Researcher: The binder covers a surface made mostly of loops, with aromatic and polar side chains, on a DUF3221 domain-containing protein from Alteribacillus.

The target sequence is: MTACNEKTGSAPGMTGYVVDKRGSEVLVVASEPKDYSETGGQEEFFSAIWFSNAADNADIGHKVEVWYEVVAESYPGQSKADHMEVLPSEKPEGAHLTEQEAVKQALDEKNIQGILAITDIDYQPDRNQWRIEITTHEKTHTITVADS

The starting minibinder, 93 residues long, is: MSLAEKAKEVLKEIKKYDKNNPEYKKLLLKAIDGGIEFVDKNPEANGEEYEAFLSGLLKVAKKGIISRKQINYSNKKEFRQFYLELREEVLSQ

Modelled complex:
């Protein structure tokens, strides 16, 4: 039923990864940055919003597209999703983990503080691992996840 | 010079100095004052816009400056207060 509404032709307001949960809400952090340098802000800035009305199958490590209208004036923002689509999690040829599973492990294995943008995901079959970049306000962290 | 241009100039210039140089402290305080000015002059900005400005500043701030806590932007005074607290922390060093 919910799949039908995602084909109305409108672009989602946000595309990004679920990086945290609280109750029935999920924190989505955009996978593509915004440039606020024209107003004196950060040149590479990642939107982050806590969404209520999240898709039932959304979990940490999933990539999602979210349609929404009003965002509370906080950071992270807070909004009610009009609709949320969980994108298929790829399993590269030869991989034991899906992309979602690898991202979730990267998020769990380090105590990285702040708003966690998933900025690169690279499956490395010759090393049986995933390389995942997590970017925060302060720096980019490179996390290696064993593909097992 | 616009506030955006002033901010870019300060953040670029501060990179030339090590944190022990007196010019570093002067430039950091100037950037913080720019943040207070941004909040005061942009009442229509949303929370993301305020955070984007603050995040740019915090990238150049050295360890030991005030730990960031969650801000509710329905109260812009809280963002302004963070800049004031950061300013006091820098002055105490």

Modeller: Nothing here comes from an assay; all structures and effects on binding are computed.

Researcher: Binder S55, on helix 3, rests against target Q42. Would S to Y at position 55 be a gain or a loss for binding?

Modeller: A predicted loss. No reliable pose emerges, so I can only infer that this interface accommodates the ring poorly.

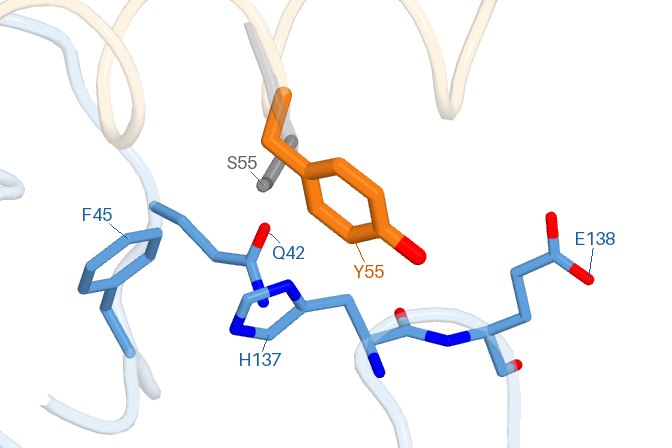
S to Y at position 55, with the old side chain gray, the new one orange, and target Q42, F45, H137 and E138 blue. The close-ups each come from a single predicted structure, whose polar contacts are dashed; a bond that most other predictions lack is treated as absent in the text.

Researcher: Binder E51, on the same helix, lies against target F45 and Y75. Is E to K at position 51 a gain, a loss or neutral?

Modeller: A large predicted loss, with no dependable pose. A positive charge may suit this spot badly.

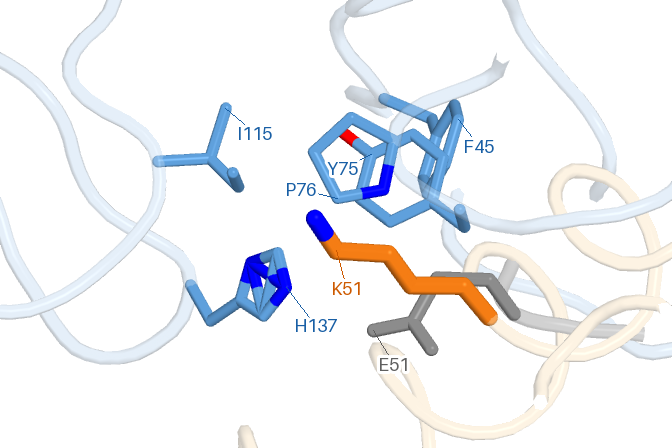
E to K at position 51, overlaid on the earlier pose near target F45 and Y75.

Researcher: Binder A52 touches target Y36 and F45, and shares a backbone hydrogen bond with target Q42. What does A to L at position 52 do?

Modeller: It is predicted to weaken binding greatly. The binder's placement becomes uncertain; leucine is probably too bulky where the backbones come so close.

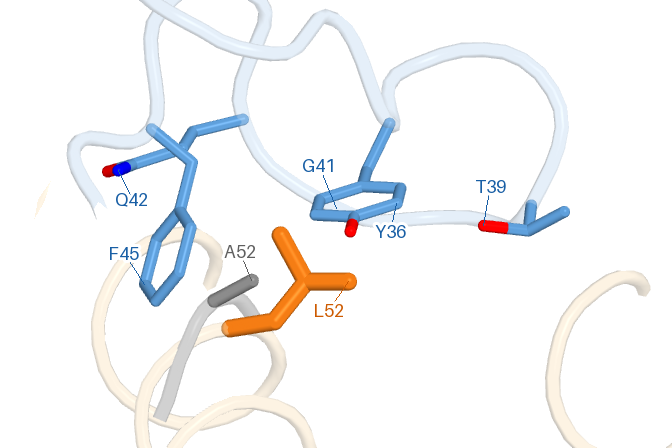
A to L at position 52, with target Y36, Q42 and F45.

Researcher: Binder K8, on helix 1, contacts target S37. Following K to L at position 8, how does the binder compare with the parent sequence?

Modeller: It is expected to bind worse, and its pose is unclear. Lysine's polar tip may suit that polar edge better than leucine does.

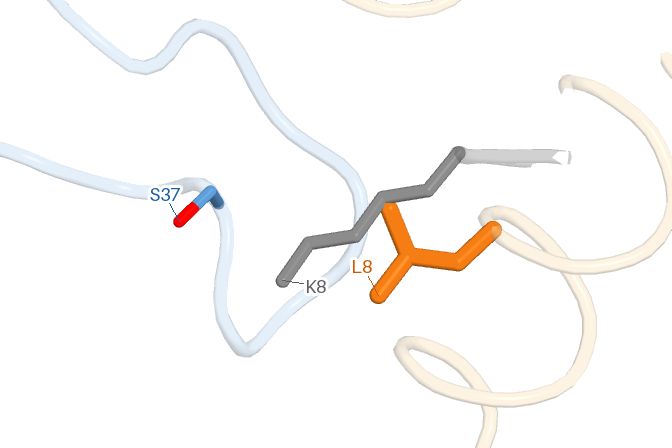
K to L at position 8, beside target S37.

Researcher: Binder K59, on helix 3, leans on target Q42. Would K to H at position 59 be a gain or a loss?

Modeller: A modelled loss, with no trustworthy contacts to inspect. Histidine may lack the reach and flexibility of lysine.

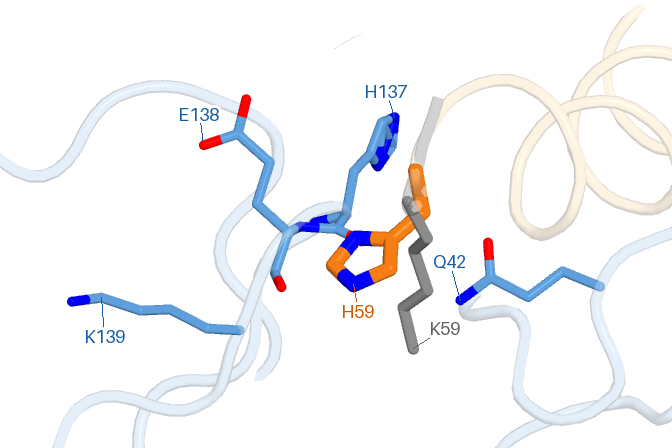
K to H at position 59, overlaid on the earlier pose near target Q42 and H137.

Researcher: Binder G56, also on helix 3, only grazes target Q42. How would you label G to E at position 56?

Modeller: A large predicted loss. No clear pose results, but having no side chain here plausibly leaves room for the target loop.

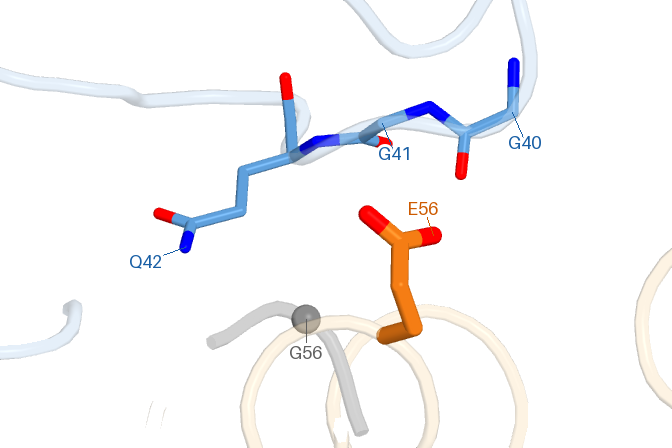
G to E at position 56, with target G40, G41 and Q42.

Researcher: Binder A52 meets target Y36, Q42 and F45, while binder F53 covers target T39 and G40. What do A to L at position 52 and F to V at position 53 do together?

Modeller: They sharply weaken predicted binding and leave the pose unresolved. Leucine does that alone, so valine's effect is unknown.

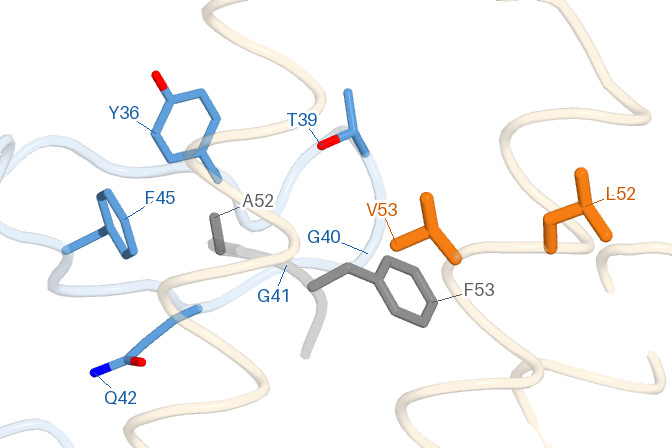
A to L at position 52 and F to V at position 53, overlaid on the earlier pose near target Y36, T39, G40 and F45.

Researcher: Take that same alanine, beside target Y36, Q42 and F45. Following A to S at position 52, how does the binder compare?

Modeller: It is predicted to bind better and becomes the parent sequence. Serine still touches both rings, its backbone hydrogen-bonds to target Q42, and its hydroxyl bonds to that residue's backbone. Binder K59 also gains hydrogen bonds to target Q42 and the backbone of target H137. Serine seems small enough to fit while adding polar contacts.

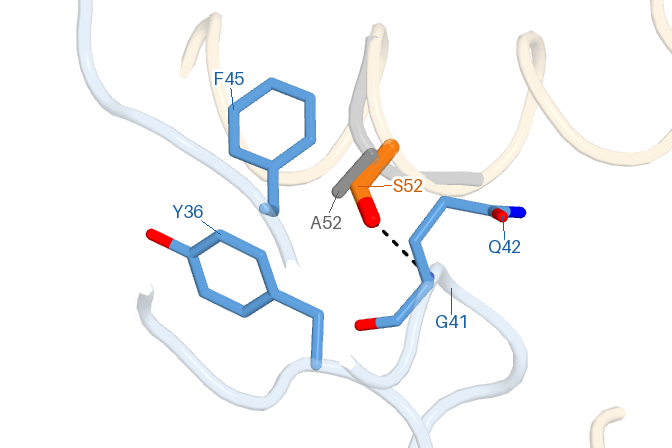
A to S at position 52, with target Y36, Q42 and F45.

Researcher: Binder S55 still touches target Q42. In this parent sequence, would S to Y at position 55 be a gain or a loss?

Modeller: A large computed loss. Tyrosine contacts target Q42 and H137, while binder K59 loses its bond to the H137 backbone. The ring may disturb its neighbours, though these contacts hardly explain so large a drop.

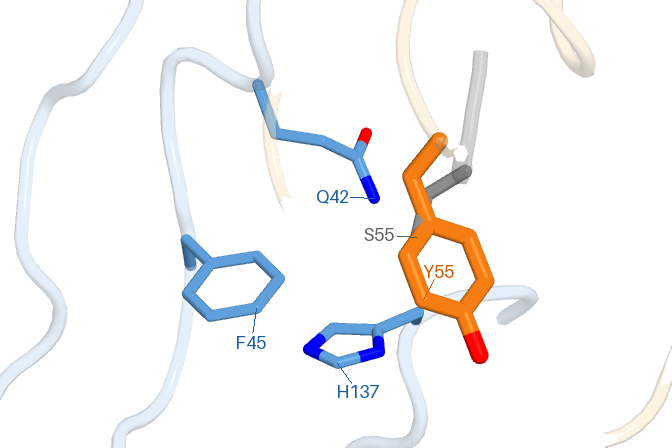
S to Y at position 55, with target Q42, F45 and H137.

Researcher: Binder F38, on helix 2, touches target T39, and binder E51 meets target F45 and Y75. Is F to I at position 38 with E to H at position 51 a gain, a loss or neutral?

Modeller: A large predicted loss, without a reliable pose. Either mutation could upset the packing, and this round cannot separate them.

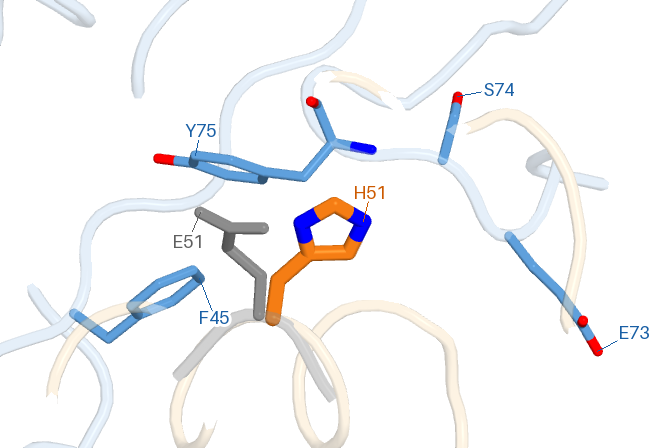
E to H at position 51, with target F45, E73, S74 and Y75.

Researcher: Binder E48, on helix 3, forms a salt bridge with target K34, hydrogen-bonds to target Y36 and S47, and touches target F45. What does E to K at position 48 do?

Modeller: It greatly weakens modelled binding, and no convincing pose remains. Lysine would face another positive charge and cannot accept those hydrogen bonds, which probably undoes the network.

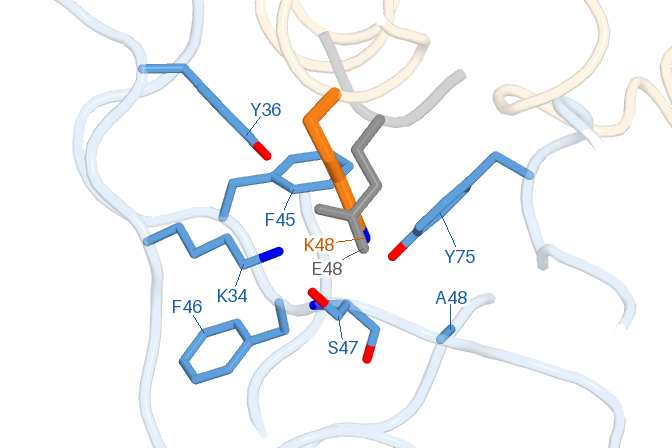
E to K at position 48, overlaid on the earlier pose near target K34, Y36 and S47.

Researcher: Binder S52 sits against target Y36 and F45 and bonds to target Q42. Following S to K at position 52, how does the binder compare?

Modeller: It is expected to bind far worse, with its placement uncertain. As with leucine, crowding is the likely cause.

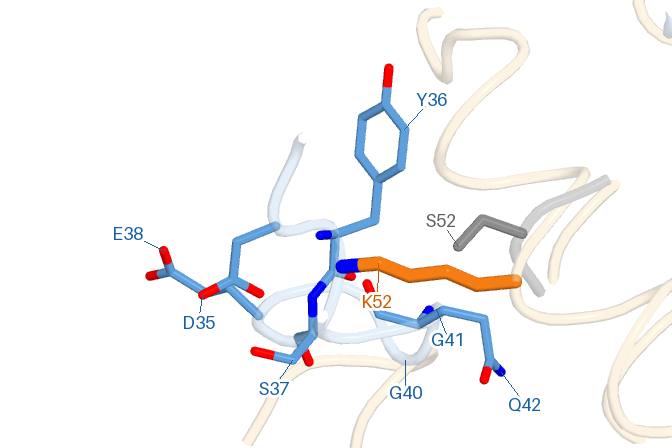
S to K at position 52, overlaid on the earlier pose near target Y36, G41 and Q42.

Researcher: Binder E51 contacts target F45 and Y75, while binder Q70, in a loop, has no consistent target contact. Would E to Q at position 51 with Q to L at position 70 be a gain or a loss?

Modeller: A predicted gain, and both enter the parent sequence. Q51 keeps both aromatic contacts, and L70 reaches target H137. Binder G47 gains a backbone hydrogen bond with target E73, binder N72 meets target P76, and binder Y73 meets target E73. Binder K59 loses both its hydrogen bonds, so they appear dispensable. Removing a charge beside the rings or adding a nonpolar loop contact could help, but neither mutation can be credited alone.

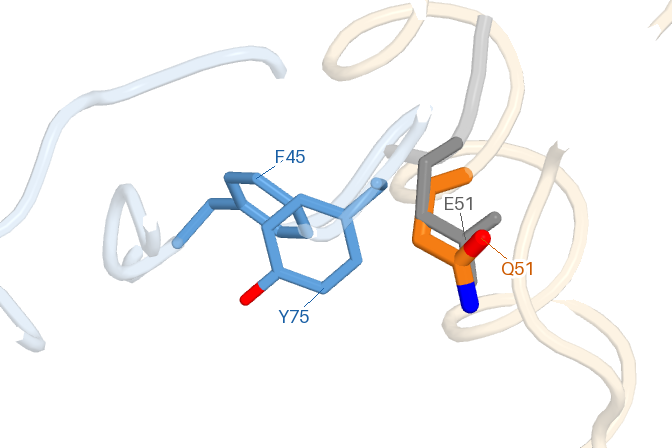
E to Q at position 51, with target F45 and Y75.

Researcher: With those in place, binder S55 again lies against target Q42. How would you label S to Y at position 55 now?

Modeller: A predicted gain, and it is carried forward. The tyrosine touches target F45 and Y75 as well as Q42 and H137. The preceding pair of mutations may let it settle among the aromatic rings, which would explain why it hurts in the earlier sequences.

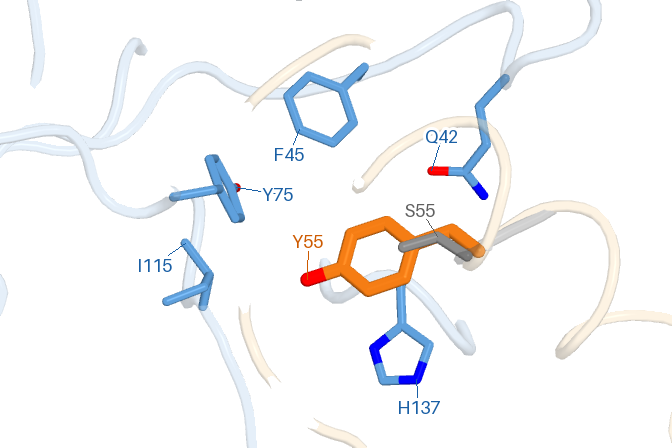
S to Y at position 55, with target Q42, F45, Y75 and H137.

Researcher: Binder S52 touches target Y36 and F45 and bonds to the backbone of target Q42. What does S to A at position 52 do?

Modeller: Nothing notable; predicted binding holds steady, and the parent sequence keeps serine. Alanine touches the same rings and bonds to Q42 backbone to backbone. Binder F53 gains contact with target T39, while binder K8 and E48 lose their packing against target S37 and Y75, respectively. In this setting, small size seems to matter more than the hydroxyl.

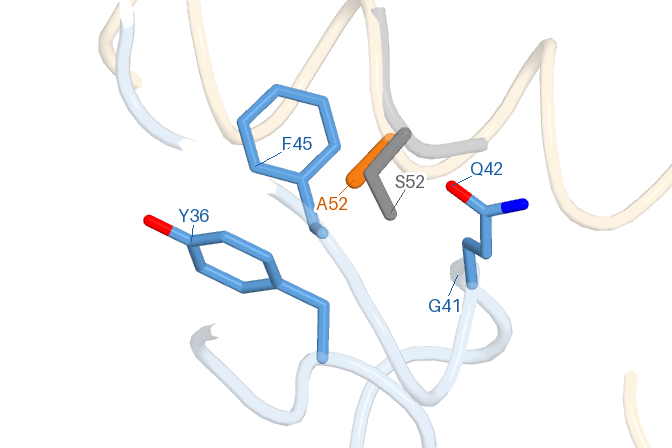
S to A at position 52, with target Y36, Q42 and F45.

Researcher: Which design is best overall?

Modeller: The one carrying Q51, S52, Y55 and L70. It is predicted to bind far better than the start, and its interface is modelled with confidence.

Its sequence is: MSLAEKAKEVLKEIKKYDKNNPEYKKLLLKAIDGGIEFVDKNPEANGEEYQSFLYGLLKVAKKGIISRKLINYSNKKEFRQFYLELREEVLSQ

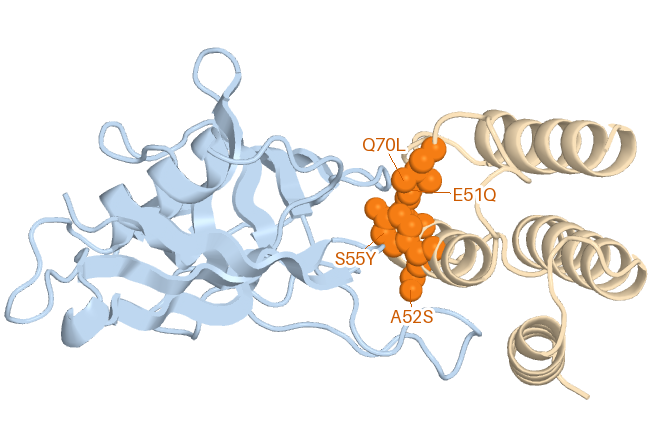
The whole final complex, with the target pale blue, the binder pale orange, and side chains that differ from the start as orange spheres.

Researcher: What does this target want from a binder?

Modeller: The predictions favor an interface carried by helix 3. Glutamate at position 48 engages target K34, Y36 and S47, and a small residue at 52, serine or alanine, fits against target Y36 and F45. Glutamine at 51, beside target F45 and Y75, is favored together with leucine at 70. Tyrosine at 55 helps only once that pair is present, so a rejected mutation can deserve another look after its surroundings change. At the edges, binder K8 meets target S37, and binder N72 and Y73 cover the target loop from E73 to P76.

The predictions argue most strongly against lysine at 48 or 51, bulky side chains at 52, and glutamate in place of glycine at 56. Leucine at 8 and histidine at 59 are also disfavored.